Nanobody variants against a jacalin-type lectin domain

Our target is a jacalin-type lectin domain-containing protein from leotiomyceta, with this sequence: MVKKGTAVGGNGGGPFELSHGNTPVEQVDVWYGSGSGAPVEKYTVLKGIRVRWAGGDLSRPAGSCPQGEQERILHTSFDFDRNGNDPLDWMDIYGSASRADSLRLVTRREKDYFEAGGIGGTKTAQHGEGRKLCGFYGRAGDDIDQLGAIFSD

Our starting binder is a nanobody, numbered sequentially along its chain: EVQLVESGGRLVRTGGSLRLSCAASGFTRSPVAMGWFRQAPGKEREVVAAINRRGTTIWHADSVKGRFTISRDNAKNTVYLQMNSLKPEDTAVYYCAAKTNPRGPLFSYDYWGQGTQVTVSS

Co-folded model of the target and the binder:
Amino acid sequence: MVKKGTAVGGNGGGPFELSHGNTPVEQVDVWYGSGSGAPVEKYTVLKGIRVRWAGGDLSRPAGSCPQGEQERILHTSFDFDRNGNDPLDWMDIYGSASRADSLRLVTRREKDYFEAGGIGGTKTAQHGEGRKLCGFYGRAGDDIDQLGAIFSD
Amino acid sequence: EVQLVESGGRLVRTGGSLRLSCAASGFTRSPVAMGWFRQAPGKEREVVAAINRRGTTIWHADSVKGRFTISRDNAKNTVYLQMNSLKPEDTAVYYCAAKTNPRGPLFSYDYWGQGTQVTVSS
Repeated sequence: MVKKGTAVGGNGGGPFELSHGNTPVEQVDVWYGSGSGAPVEKYTVLKGIRVRWAGGDLSRPAGSCPQGEQERILHTSFDFDRNGNDPLDWMDIYGSASRADSLRLVTRREKDYFEAGGIGGTKTAQHGEGRKLCGFYGRAGDDIDQLGAIFSD
Repeated sequence: EVQLVESGGRLVRTGGSLRLSCAASGFTRSPVAMGWFRQAPGKEREVVAAINRRGTTIWHADSVKGRFTISRDNAKNTVYLQMNSLKPEDTAVYYCAAKTNPRGPLFSYDYWGQGTQVTVSS
């Protein structure tokens, strides 16, 4: 059973979905930096996202995901427990009607914490209701314009 | 009483190495994240590196990528910053910080040490 969290952000960019059946995400890669163009440029926003699923398959990139050194675009990642013993507890996405600014998450058992992106916008909780994080969806161009989480049993 | 006590800051030459330590005490629950921040004279405080409770590096500044490594020893409640290939621009007061409320403000750490001075000479 698949459940999508409420998407945060606007209608810029083109649609994307990063999912691989009901396979759980084991790593989230996040790129962030100044938004593309006025007025978004005054905010630090999510610029790119990519996941690796259990079993090792990599998603296609959404947004800007430079693999090498890139000025003004920072990269960070979060690894879930490889054995699936410490899945996501909760995730928030921050943004506005036009931006996705940041995400943060906590794991269920060890309460491992991760945050990436800018401090702007307002929080929207991503409700998985006990399901595992299996992907992300939204809209992207040079930035992540809209982002929501995908959960599955 | 919560305390974060940094140690290990000193004068080193360019290209040198230094290890900073931050001993944490007085927390009723282990912080969900800890980090190193630095502030050079006349500049704003910036994050250098952050680590979660599991010991995963969750943040690092681009300027220290490949040169600095954050780690932790949960048995000792201590976080370390191994600093290699030091440059004069790394000169700053280095602060240890802890985040205890995962639902608190983004990128806002609740507790701070008094700082330890690192000076890198030419």

The structures and binding effects that follow, however plausible, are computed predictions and have not been measured.

We begin with L106Y, in CDR3. The binder's Leu106 rests against Tyr94, Arg104 and Ile119 of the target. Once L106Y is introduced, the nanobody is predicted to become a far weaker binder. It can no longer be placed reliably on the target, so we have no new contacts to inspect. Perhaps the rigid ring does not fit where leucine did. We keep leucine.

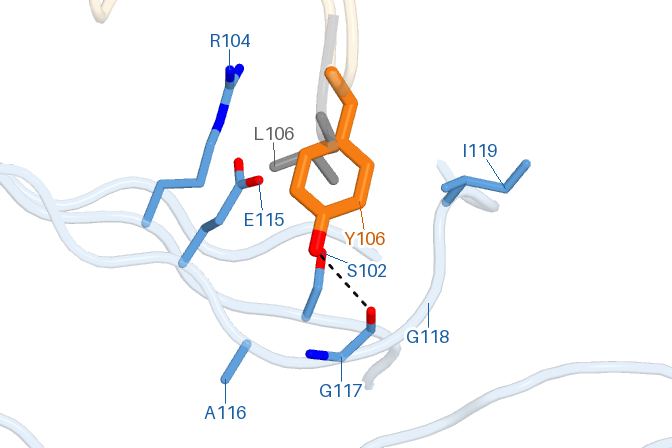
L106Y, with the old side chain in gray, the new one in orange, and target residues including Arg104, Glu115 and Ile119 in blue. The close-ups each come from a single predicted structure, whose polar contacts are dashed; the description keeps to bonds found in a majority of the models.

The next step is R53E, in CDR2, where the binder's Arg53 hydrogen-bonds to the backbone of target Glu110. Following R53E, the modelled complex is less stable. Glutamate finds no lasting partner, and the binder's Phe107 also loses its backbone hydrogen bond to target Glu115. An acid is probably unwelcome beside the target's Glu110 and Asp112, so arginine stays.

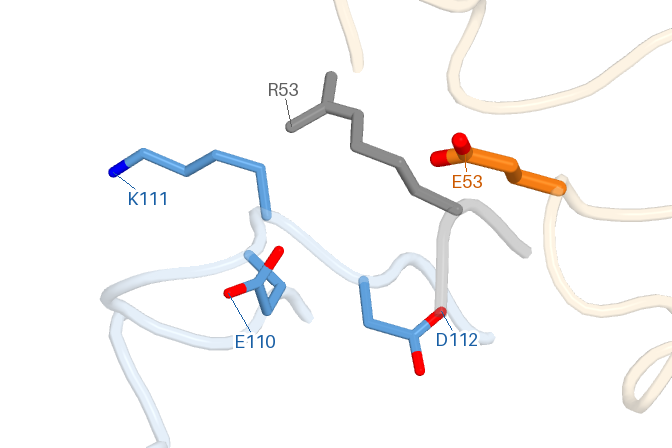
R53E beside target Glu110, Lys111 and Asp112.

Next door is N52S. The binder's Asn52 lies against target Asp112. For binding, the prediction is essentially no effect. Serine only grazes target Tyr113, and the binder's Phe107 loses touch with target Gly117. A smaller polar residue seems tolerable here, but the starting design remains the running best.

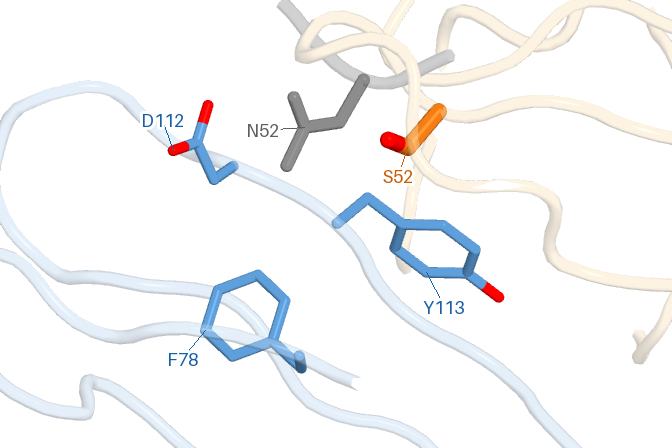
N52S with target Phe78, Asp112 and Tyr113.

Now take L106P, again replacing the leucine that touches target Tyr94, Arg104 and Ile119. This mutation is expected to leave binding about as it is. Proline keeps Tyr94 and Arg104 but lets go of Ile119, and the nanobody shifts. Its Ala33 reaches target Tyr113 and its Thr57 reaches target Ser77 and Phe114, while its Phe107 loses some packing. The gains and losses may simply cancel, and we do not carry proline forward.

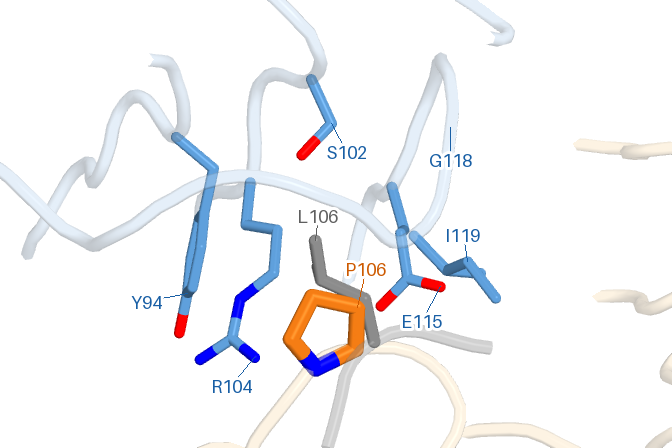
L106P among target residues including Tyr94, Arg104 and Ile119.

L106R puts a long, positive side chain in place of that same leucine. Its computed effect is to improve target engagement relative to the running best. Arginine forms a salt bridge with target Glu115, lies along Glu115 and Ile119, and hydrogen-bonds to the target's Ser102 and Ile119 backbone. The nanobody shifts, bringing its Arg53 into a salt bridge with target Asp112 and its Arg54 against target Phe78, though some CDR3 contacts are lost. The likely advantage is a flexible chain that still packs while delivering a charge to an acidic partner. This becomes the running best.

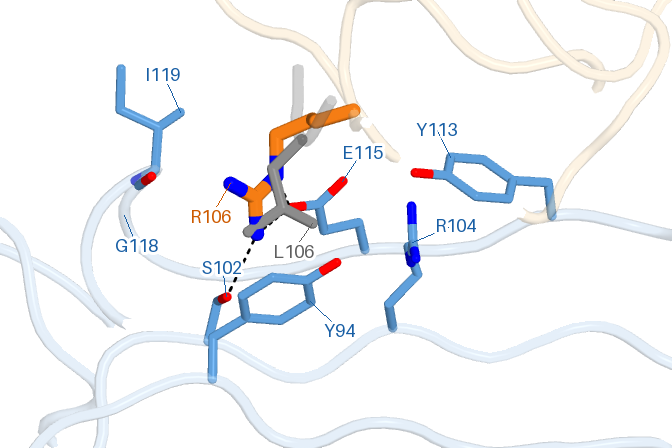
L106R with target residues including Ser102, Glu115 and Ile119.

On that background comes G104S, in CDR3. The binder's Gly104 uses its backbone to hydrogen-bond with target Arg104. Once G104S is introduced, the nanobody is predicted to bind more tightly. Serine keeps that bond and adds no contact of its own. Elsewhere, the binder's Ile58 settles against target Tyr113 and Glu115, while its Thr57 loses hold of Glu115. These contacts do not clearly explain the gain, though serine may steady the loop by being less flexible than glycine. We carry G104S forward with L106R.

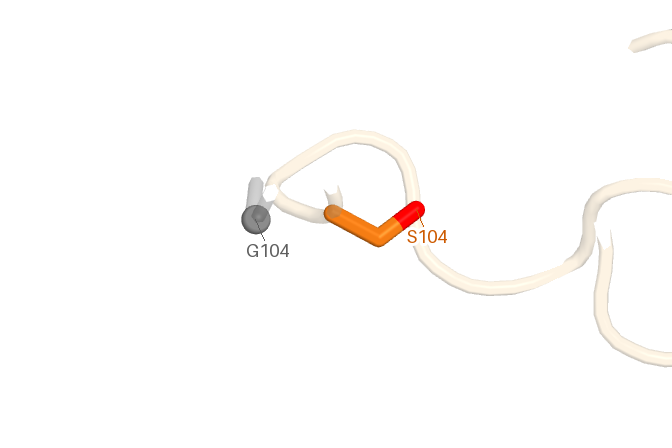
G104S, with no target residue near enough to be drawn.

We move to CDR1 for V32W. The binder's Val32 sits against target Tyr113. Following V32W, the complex is predicted to be far less stable, and no trustworthy binding arrangement emerges. Tryptophan is plausibly too large for a space that suits valine, so we keep valine.

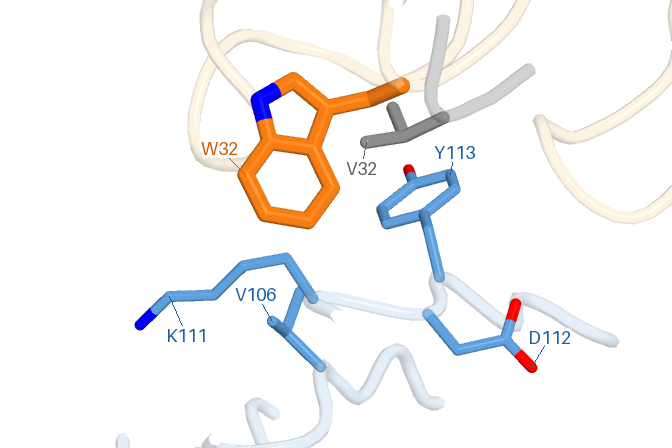
V32W near target Val106, Lys111, Asp112 and Tyr113.

Now consider R106S. In the running best, the binder's Arg106 pairs with target Glu115 and hydrogen-bonds to the backbone of target Gly118 and Gly117. The predicted effect on binding is strongly unfavorable. Serine still hydrogen-bonds to Glu115, but the salt bridge and backbone bonds are gone, as is the bridge from binder Arg53 to target Asp112. This suggests that arginine's reach and charge matter beyond mere polarity. Arginine stays.

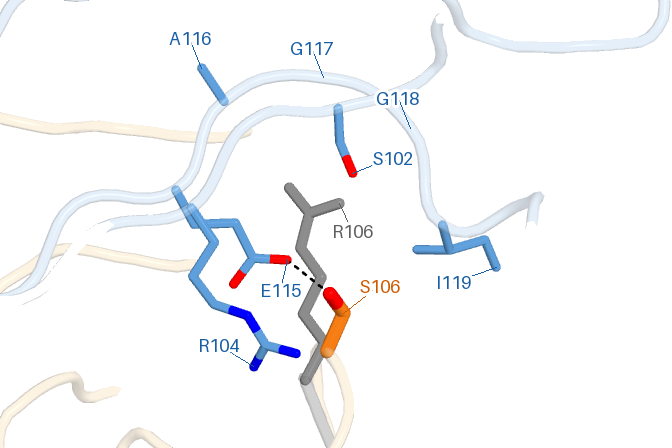
R106S with target residues including Glu115, Gly117 and Gly118.

Back in CDR2, T57S removes a methyl group from the binder's Thr57, which only brushes target Thr76. The mutation is expected to improve binding. Serine nestles against target Glu115 and hydrogen-bonds to its backbone. The binder's Asn52, Thr56 and Arg106 gain contacts, while its Ile58 and Pro102 give some up. Threonine made the same Glu115 contacts before G104S, so losing the methyl may just make that arrangement easier to reach. T57S joins the running best.

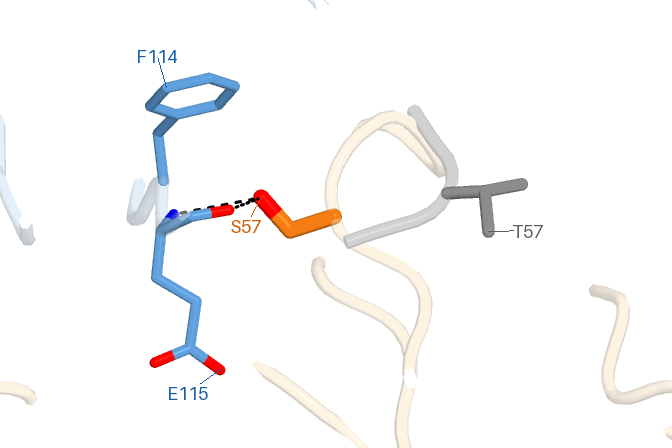
T57S beside target Phe114 and Glu115.

The next step, also in CDR2, is R54Y. The binder's Arg54 lies against target Phe78 and Asp112, forms a salt bridge with Asp112, and hydrogen-bonds to the backbone of target Asp79. In the prediction, target engagement is greatly reduced relative to the running best. Tyrosine touches and hydrogen-bonds to Asp112, but it gives up the charge pairing, Phe78 and Asp79. A stiff, neutral ring apparently cannot serve all those partners, and we set it aside.

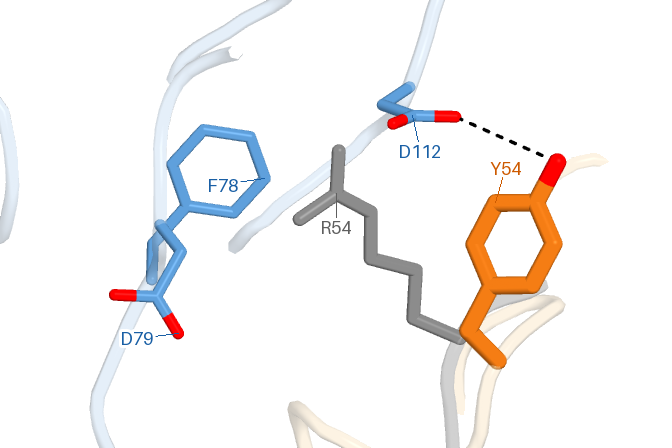
R54Y with target Phe78, Asp79 and Asp112.

R54S puts a small polar residue in place of the same arginine, with its links to target Phe78, Asp79 and Asp112. Once R54S is introduced, the modelled nanobody becomes a weaker binder. Serine makes no persistent contact with the target, presumably because it is too short. It costs less than tyrosine does, which hints that the ring brings a steric penalty of its own. We keep arginine.

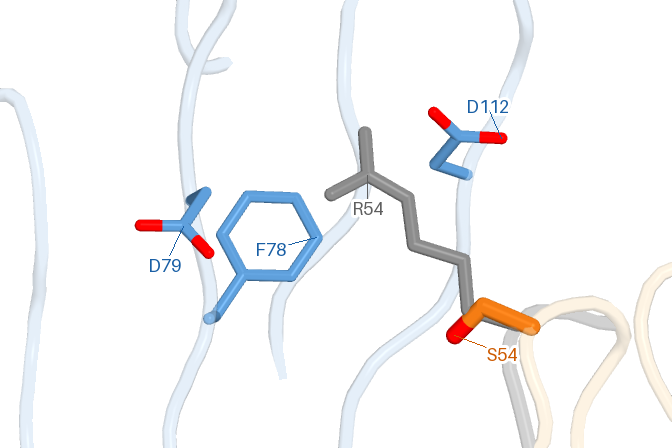
R54S with target Phe78, Asp79 and Asp112.

We return to CDR3 with P102L. The binder's Pro102 is tucked against target Trp90, Val106 and Tyr113. Following P102L, the computed complex is much less stable. Leucine keeps target Val106 and reaches Lys111, but leaves the aromatic residues behind. Proline's compact ring probably fits those flat surfaces better, and it may also hold the loop in shape. Proline stays.

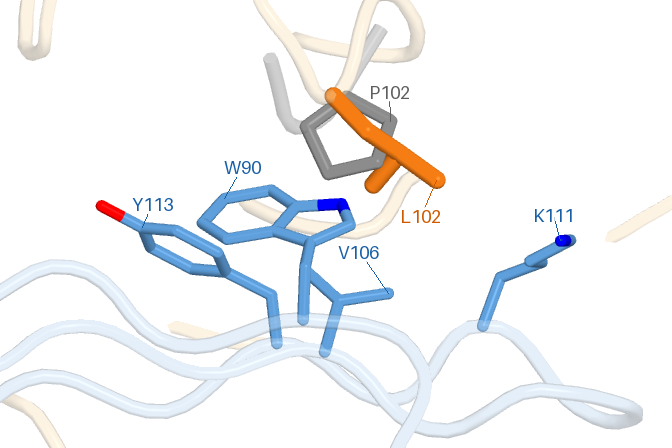
P102L among target Trp90, Val106, Lys111 and Tyr113.

Next comes N52I. In the running best, the binder's Asn52 now rests on target Tyr113 and hydrogen-bonds to its backbone. For binding, the prediction is very unfavorable. Isoleucine touches target Tyr113, Phe114 and Glu115, but its side chain cannot make that hydrogen bond, and the binder's Arg53 and Ser57 rearrange their contacts. Recall that serine was tolerated, although on the starting design. The likely trouble is a branched, nonpolar group crowding a site that suits small polar ones. Touching more residues need not mean a better fit, and we retain asparagine.

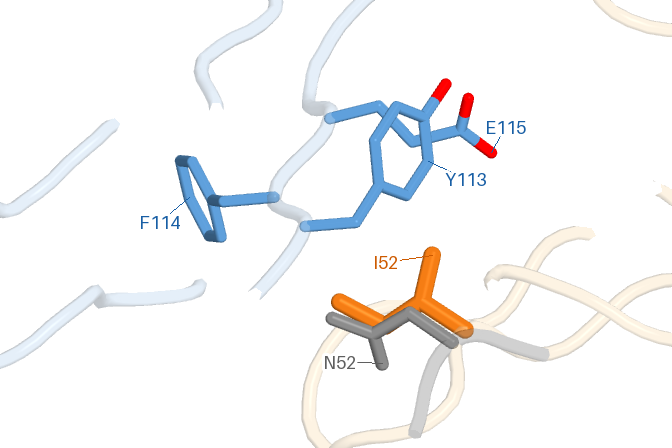
N52I beside target Tyr113, Phe114 and Glu115.

R54M substitutes a long, flexible, neutral side chain for the arginine that engages target Phe78, Asp79 and Asp112. This mutation is expected to weaken binding. Methionine preserves the packing against Phe78 and Asp112 but loses the salt bridge and the bond to the Asp79 backbone. New hydrogen bonds from the binder's Arg29 and Arg53 do not appear to compensate. Taken with tyrosine and serine, this suggests that the position needs arginine's charged, hydrogen-bonding tip. The running best is unchanged.

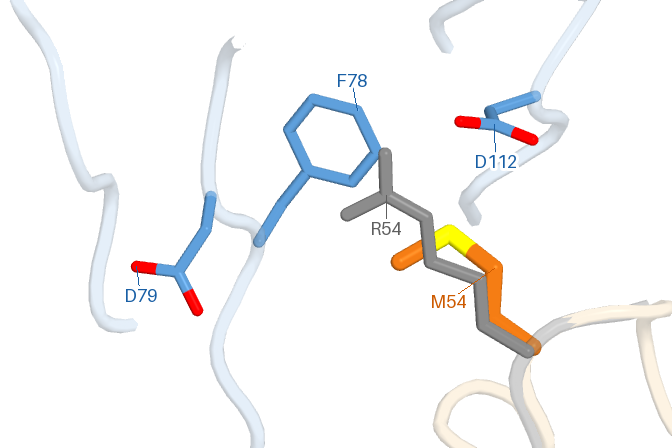
R54M with target Phe78, Asp79 and Asp112.

Now take R103K, in CDR3, where the binder's Arg103 leans on target Trp90. Predicted target engagement is comparable to that of the running best. Lysine leans on Trp90 too, so either long, positive side chain seems to serve. The mutation is not carried forward.

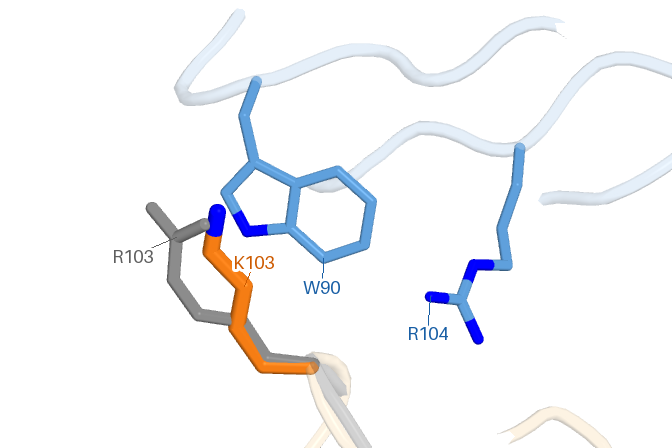
R103K near target Trp90 and Arg104.

The best design overall therefore carries T57S, G104S and L106R. It is predicted to bind far better than the starting design, and its interface is modelled with confidence. Here is its sequence: EVQLVESGGRLVRTGGSLRLSCAASGFTRSPVAMGWFRQAPGKEREVVAAINRRGTSIWHADSVKGRFTISRDNAKNTVYLQMNSLKPEDTAVYYCAAKTNPRSPRFSYDYWGQGTQVTVSS

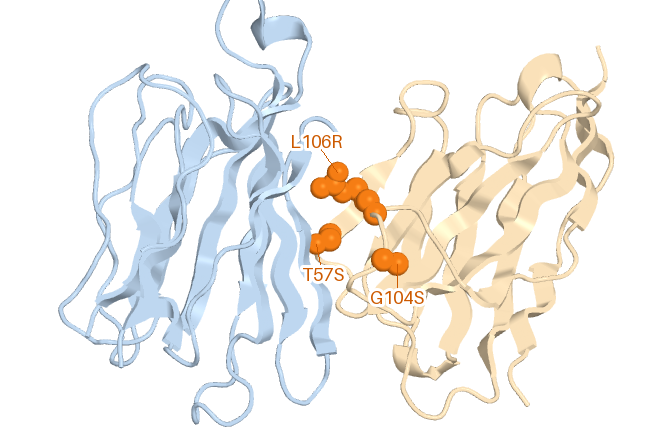
The whole final complex, with the target in pale blue, the binder in pale orange, and the side chains changed by T57S, G104S and L106R as orange spheres.

So what does this target want from a binder? The predictions favor arginines that reach its acidic residues and nearby backbone: binder Arg53 and Arg54 at target Asp112, and binder Arg106 at target Glu115. They favor compact nonpolar residues against its aromatic surface, with binder Val32 on target Tyr113 and binder Pro102 on target Trp90 and Tyr113. They also favor small polar residues in the binder, namely serine at 57 and 104 and asparagine at 52, while position 103 accepts arginine or lysine.

The same predictions argue against an acid at binder position 53, a neutral residue at 54, and shortening Arg106 to serine. They weigh heavily against large rings at 32, 54 and 106, isoleucine at 52, and leucine in place of Pro102.